# Reading the interface between a minibinder and a DUF5069 protein

The binder covers a mostly helical surface of a DUF5069 domain-containing protein from Verrucomicrobiota, where aromatic and aliphatic side chains lie among charged residues and neighbouring loops.

Target sequence: MSTTLEYKDLTKEAPRSPRERLGGYILLARAIDKGRATLAGKNGEYHFDCPLDNYLFGFKEVKGADVKALLEKGATDEEIVAWFNTNGATKTPEEIAEFGKNVEGYRPYDDPEKRDWFVGEATKSGLDPAKVTLFDWLEVDDKQSYQS

Starting minibinder, 87 residues: QKMTKEEAKEAYKSFSPTERRLLFRAFINGSPESNEELKKAYRRVIGKESGSSSSSSVSDEAAQRFLEVYQYFVDLFFGGSEEEEEQ

Modelled complex:
């Protein structure tokens, strides 16, 4: 049976990884999954336009509401990438890649203001907080959210 | 009015494990759009934990405090460089 779904049902499976690039943009694929699921009433415990999504939106100086409006019109991944390429702050491919590298490499354990926040959550997920990035934890948390 | 940075950090230290989990997951996975809906979600979760059948048993001050600590973390991530140097 081929899939014709316009959205991923987040009550049954996780959104795309925060690491996945779409048009070079980290976080975008994940944000799109959450936005589409939200419009369909299938977002579960995930919500669009969260603080993490806003790392990308802030970098590009766009608003989550504008991205949601594109999704309401049925924009494809490619159409959203094209919109990101021509709207908000102008960014070079090198700046986009550097942003992705910095966000993907972020380790809350190395940041004294965030360490205690992260230690509790990573430990509950069965991870060594000193050895993982935020995104390492998030991928595990996504997987664990669908285990019985 | 609003909590200072120092007040928010101190309030966070007093958060229960349930409050910390709610805060962390709201930041990473999202929360309802409005401040009032976020406070309602907080009251519902905390009321259930305490065995109360009513979220109204959770004080408005506790819910407002949670919201302000949440806003501090949002500002921390999106405020750019810290305006305050260490000391």

All structures and outcomes here are computed rather than measured, so every effect on binding is a model's judgement of the interface. Each trial makes replacements in the binder and is compared with the running best.

## Helix 2 and its neighbours

Q: In trial 1, binder I28 rests against target L134, W137 and L138, while N29 meets target Y46 and bonds backbone to backbone with H47. Do I28F and N29R send predicted binding up, down or leave it flat?

A: Up, and both are carried forward. F28 lies against target L52, W117, L134 and W137. R29 keeps the asparagine's contacts, adding salt bridges to target E45 and D141 and hydrogen bonds that include S145. A larger hydrophobe and a long cation plausibly suit these sites, though neither is tested alone.

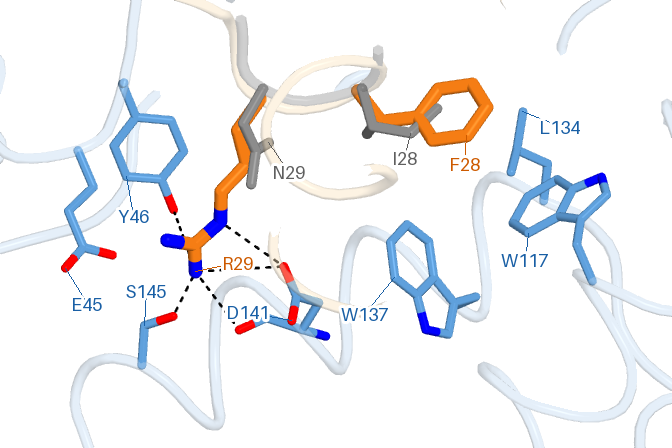
I28F and N29R near target E45, Y46, W117, W137 and D141, with old side chains gray, new ones orange and target residues blue. Each close-up shows one of several predicted models, with close polar atoms joined by dashes; the text goes by what most predictions agree on, which may be fewer bonds.

Q: Trial 2 revisits F28, in the target's hydrophobic patch, and R29, beside its acids. How would F28G with R29N change the modelled interaction?

A: It would weaken it greatly. The binder cannot be placed reliably. Glycine removes the ring and can loosen a helix, which may compound the loss of charge.

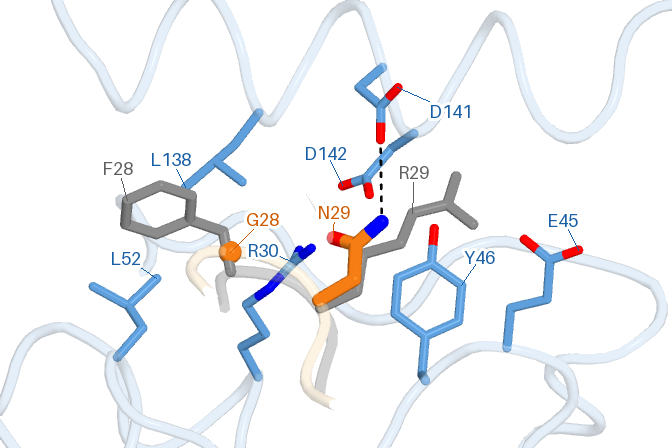
F28G and R29N near target Y46, L52, L138 and D141.

Q: Binder F24 leans on target W117 and E121, and binder E33 pairs with target K68. Do F24V and E33L, in trial 3, reduce predicted binding?

A: Yes, they reduce it. V24 touches target E121 and W137 but misses W117, L33 finds no lasting partner, and binder R21 loses its salt bridges. Less ring coverage and fewer charge pairs could both contribute.

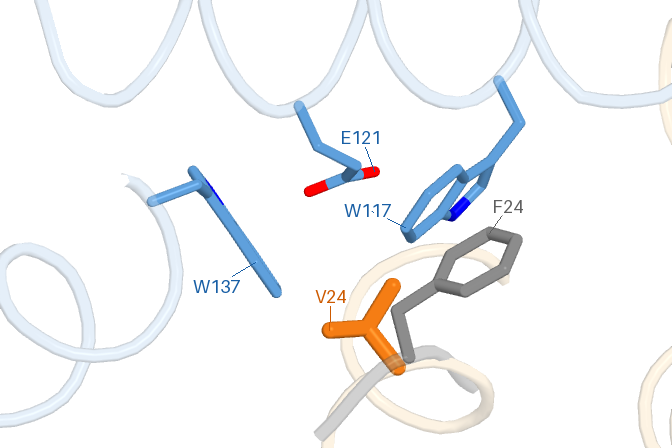
F24V near target W117, E121 and W137.

## Helix 4 and the central contacts

Q: In helix 4, binder E68 has no regular partner and F73 grazes target W117. If I may ask, do E68K and F73M loosen the predicted hold in trial 4?

A: No, the hold is about the same, and the running best stays. K68 remains free, while binder M73, V69 and Y72 settle against target W117. Binder F28 loses that tryptophan and F27 its backbone bond to target L52, so gains may cancel losses.

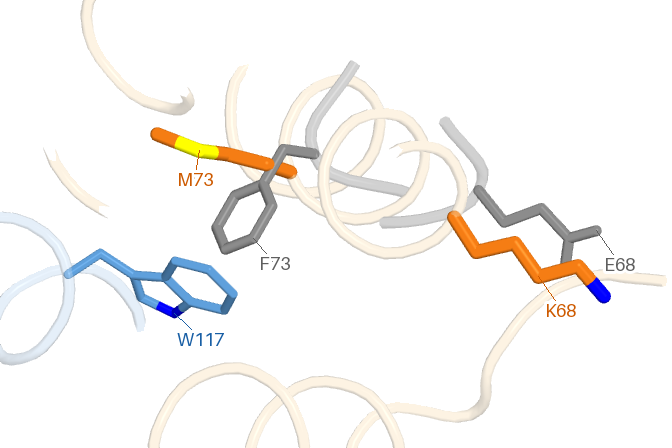
F73M and E68K, with target W117.

Q: Trial 5 makes F24Y, at the ring touching target W117 and E121, and R29E, at the arginine bridging target E45 and D141. Is the predicted effect on affinity enhancing, neutral or detrimental?

A: Strongly detrimental. No dependable binding arrangement emerges. Glutamate probably repels the target's acids, and tyrosine's hydroxyl may be hard to accommodate.

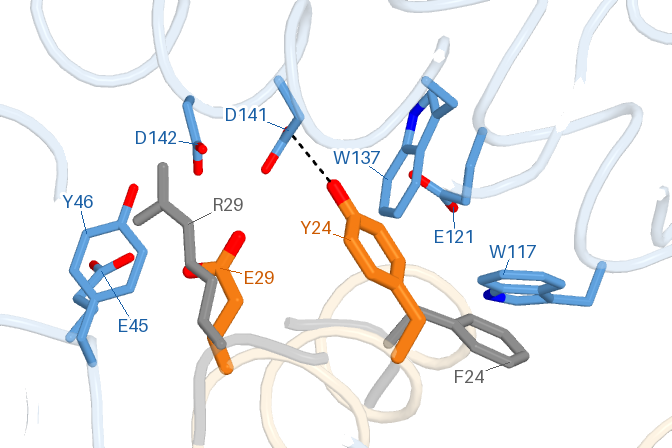
F24Y and R29E near target E45, W117, E121 and D141.

Q: Binder loop residue G30 skims target E45, H47 and C50, while F77 sits against target Y55, K114 and W117. Is predicted binding up, down or flat with trial 6's G30Q and F77Q?

A: Down. Q30 hydrogen-bonds to target E45, but Q77 has no stable contact and the binder shifts. The new bond apparently fails to repay the lost hydrophobic packing or the disturbed loop.

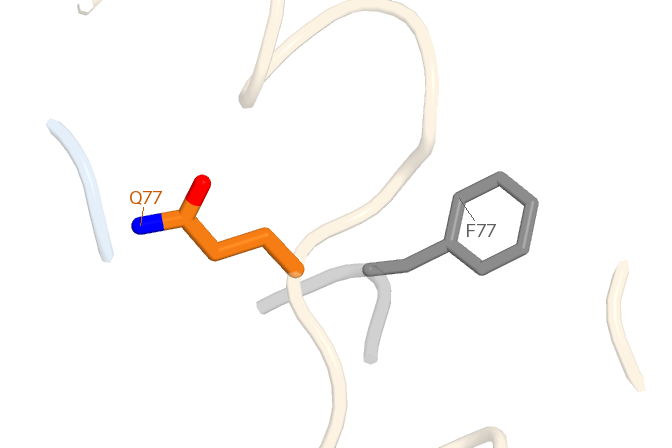
F77Q, with the old binder laid onto the new pose and no target residue close enough to draw.

Q: Binder F27 covers target P51 and shares a backbone bond with L52, and R29 shares one with target H47. How would F27V and R29P change the modelled interaction in trial 7?

A: It would weaken sharply. The model finds no convincing placement. Proline lacks both arginine's charge and a backbone NH, making it a likely culprit, although valine's share is unresolved here.

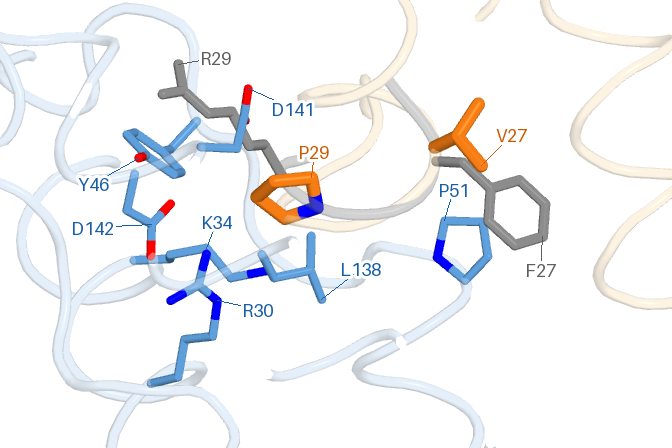
F27V and R29P near target K34, Y46, P51 and D141.

Q: Trial 8 combines R29N, at the bridge to target E45 and D141, with L76F, at a leucine touching target E113. Does this reduce predicted binding?

A: Yes, it falls. N29 keeps target Y46 and H47 and hydrogen-bonds to R30, but the salt bridges vanish. F76 meets target E113 and K114. Either the lost charge or the added bulk could be responsible.

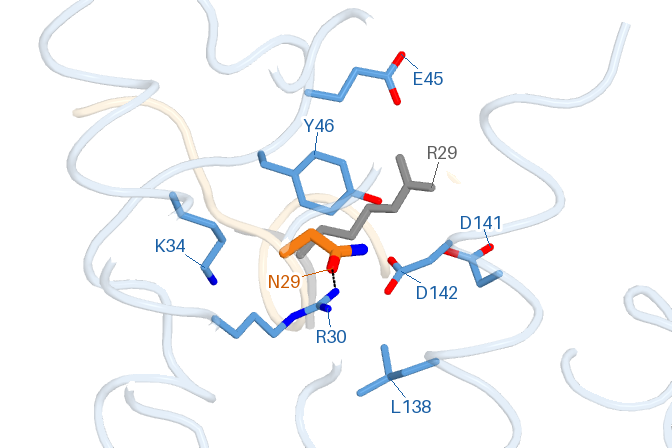
R29N near target R30, E45, Y46 and D141.

## Around target H47 and P51

Q: Binder S31 brushes target H47 and C50, and L76 rests on target E113. Might I ask whether S31A and L76E weaken the predicted hold in trial 9?

A: No, it is essentially unaffected, and neither is kept. A31 still brushes target H47, E76 disengages, and binder F24 gains target F118 and W137. The hydroxyl and the leucine both seem dispensable here.

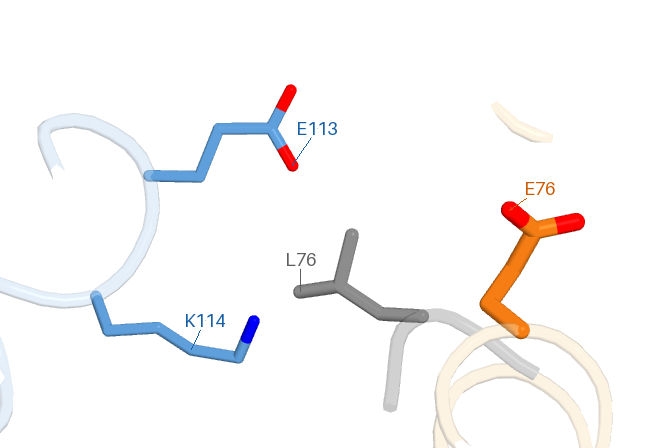
L76E near target E113 and K114.

Q: Trial 10 pairs F27V, at the ring over target P51, with S31A, at the serine near target H47 and C50. Enhancing, neutral or detrimental for predicted affinity?

A: Enhancing, and both join the running best. The new residues touch the target only lightly, but binder F24 gains target W137, V74 gains P51 and F78 gains L52. A smaller residue at 27 may let its neighbours seat better, though neither replacement is isolated.

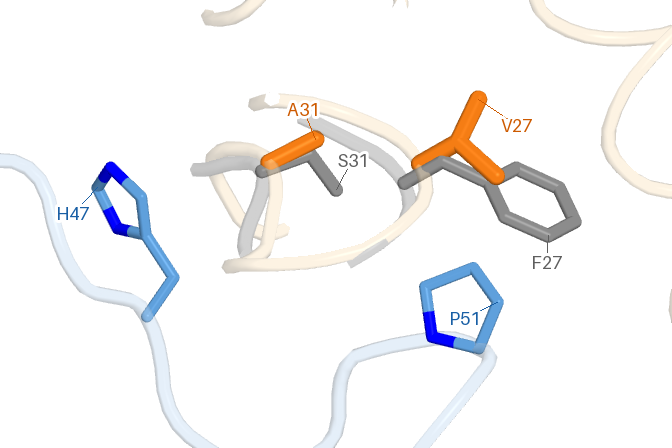
F27V and S31A near target H47 and P51.

Q: Binder R29 now bonds to target K34, Y46, H47, D141 and S145, while Y70 just reaches target P51. With R29A and Y70R in trial 11, is predicted binding up, down or flat?

A: Far down. A29 merely skims its surroundings, and R70 stays marginal at target P51. Alanine probably offers too little to fill this polar site, though R70 may also cost something.

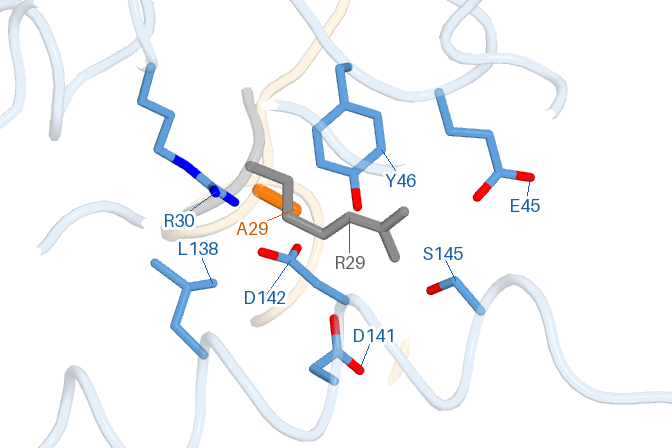
R29A near target Y46, D141 and S145.

Q: Trial 12 makes R29N, at the partner of target D141, and F77L, at a ring against target Y106 and K114. How would the modelled interaction change?

A: It likely wouldn't, so the running best stands. N29 retains target K34, Y46 and H47 and bonds to R30, while L77 lies against target K114 and W117. The salt bridge thus appears optional in this setting, perhaps because those other contacts compensate.

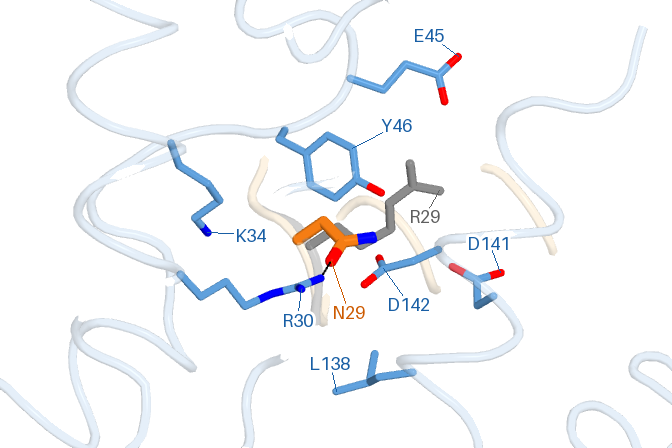
R29N near target R30, K34, Y46 and D141.

## The rim and the flanking contacts

Q: Binder R20 lightly touches target E121 and K124, and E86 has no settled partner. Do R20K and E86V reduce predicted binding in trial 13?

A: No, binding holds, and neither is adopted. K20 preserves the charge and the light contact, and V86 stays unengaged, which probably explains the indifference.

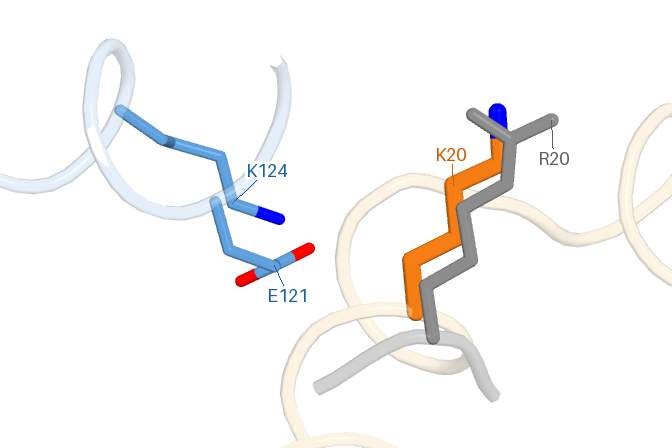
R20K near target E121 and K124.

Q: Binder A26 grazes target P51, while loop residue E82 makes no consistent contact. If you don't mind the question, do trial 14's A26F and E82V lessen the predicted hold?

A: No, it becomes firmer, and both are carried forward. F26 still only grazes target P51 and V82 remains free, so the contacts do not explain the gain.

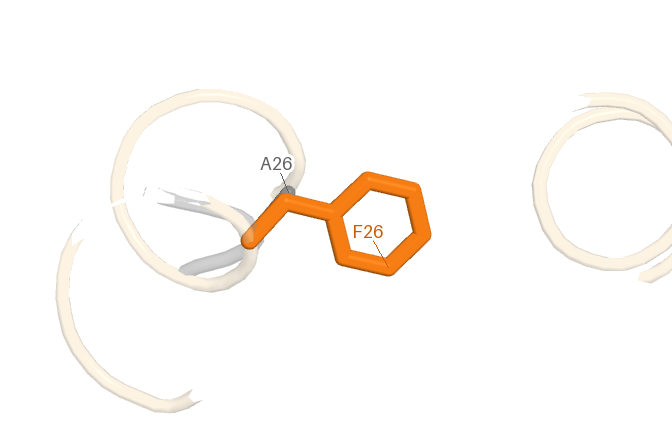
A26F, with no target residue close enough to draw.

Q: Binder Y72 brushes target W117, and F78 covers target P51 and L52. How would you classify the predicted effect of Y72Q and F78D in trial 15: enhancing, neutral or detrimental?

A: Detrimental. Q72 loses touch, and D78 only skims target Y55. A short, charged side chain likely suits this hydrophobic patch poorly, although the loss of Y72 may contribute.

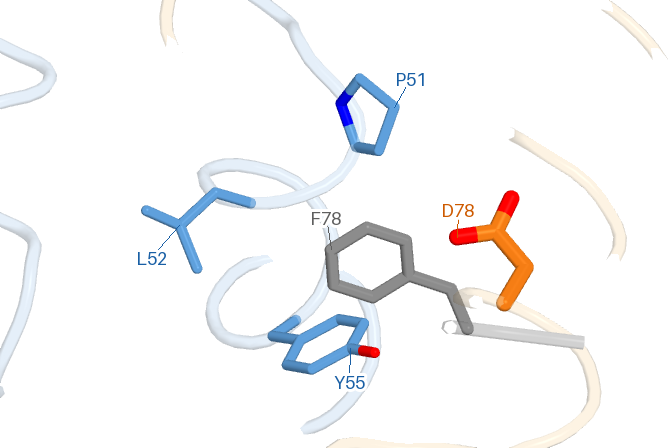
F78D near target P51, L52 and Y55.

Q: Binder G30 lies near target E45, H47 and C50, and P32 rests on H47. Up, down or flat: where do G30H and P32T take predicted binding in trial 16?

A: Down. H30 hydrogen-bonds to target H47, but T32 lets go, the binder moves, and its F24 loses target F118 and W137. Glycine and proline may give this loop the shape it needs to sit well.

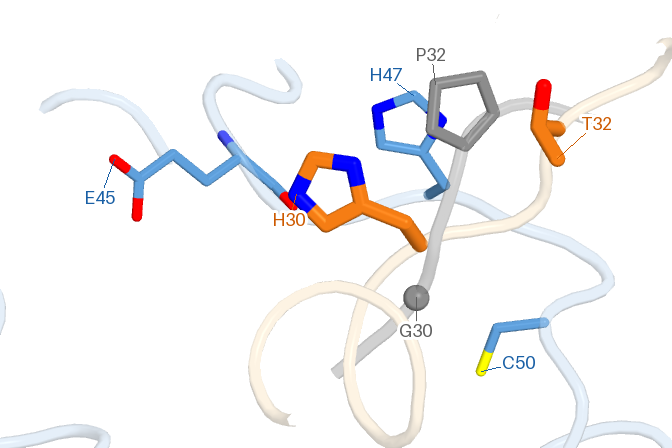
G30H and P32T near target E45, H47 and C50.

Q: Binder E68 still lacks a partner, and F73 now rests on target W117. How would E68K and F73M, repeated in trial 17, change the modelled interaction?

A: They would strengthen it, and both are kept. K68 stays free and M73 holds target W117, where binder A8 and V69 now join it and Y12 bonds to the backbone. Flexible methionine may help them close in. The pair was neutral in trial 4, so its value apparently depends on the intervening replacements.

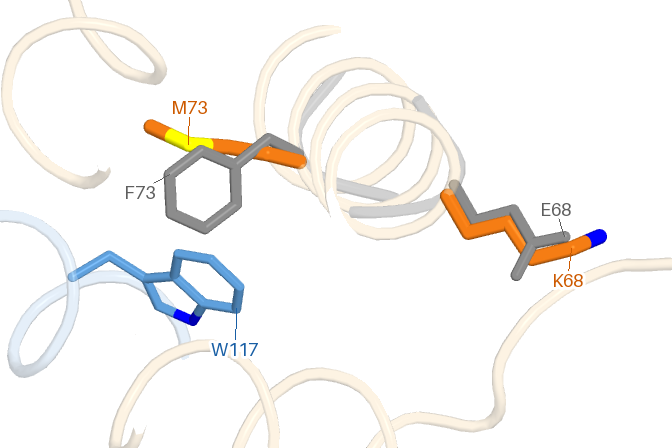
F73M and E68K, with target W117.

Q: Neither binder E49, in helix 3, nor D75, in helix 4, engages the target persistently. Do E49D and D75K reduce predicted binding in trial 18?

A: No, it stays about level, and neither is kept. Both positions remain unengaged, probably explaining the tolerance, although binder F77 loses target Y106.

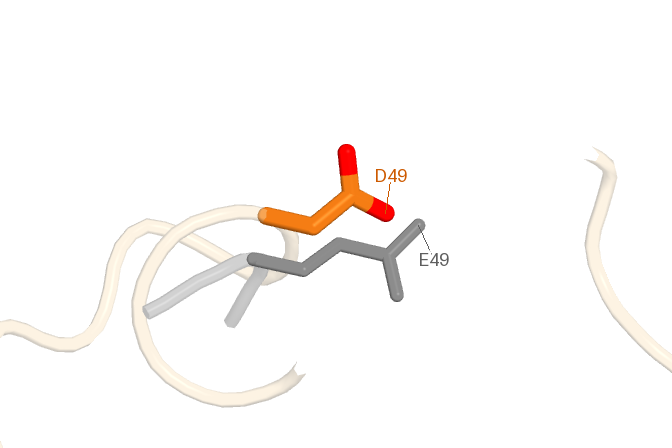
E49D, with no target residue close enough to draw.

## What this target wants

The overall best is the design from trial 17, carrying A26F, F27V, I28F, N29R, S31A, E68K, F73M and E82V. Its predicted interface is confident and far better than the starting one.

Final sequence: QKMTKEEAKEAYKSFSPTERRLLFRFVFRGAPESNEELKKAYRRVIGKESGSSSSSSVSDEAAQRFLKVYQYMVDLFFGGSVEEEEQ

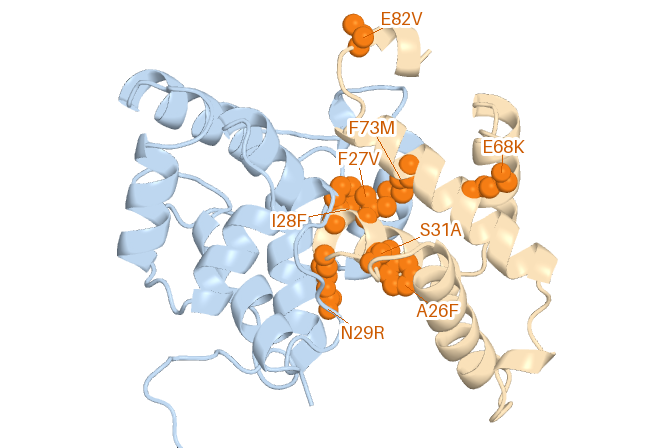
The whole final complex, with the target pale blue, the binder pale orange and side chains that differ from the start as orange spheres.

The predictions favor a hydrophobic core, with binder F24 and F28 against target W137 and its neighbours, and binder Y12, V69, Y72 and M73 around target W117. Binder 77 suits a hydrophobe, phenylalanine or possibly leucine, and F78 covers target P51, L52 and Y55. Valine suffices at binder 27.

On the polar side, they favor arginine at binder 29, reaching target D141 and S145 while engaging Y46 and the H47 backbone. Asparagine there can be tolerated, depending on its context.

The designs predicted to bind less well suggest avoiding glutamate, proline or alanine at binder 29, glycine at 28, valine or tyrosine at 24, polar residues at 77 and 78, and changes to G30 and P32. Because every trial pairs replacements, these are inferences about individual positions.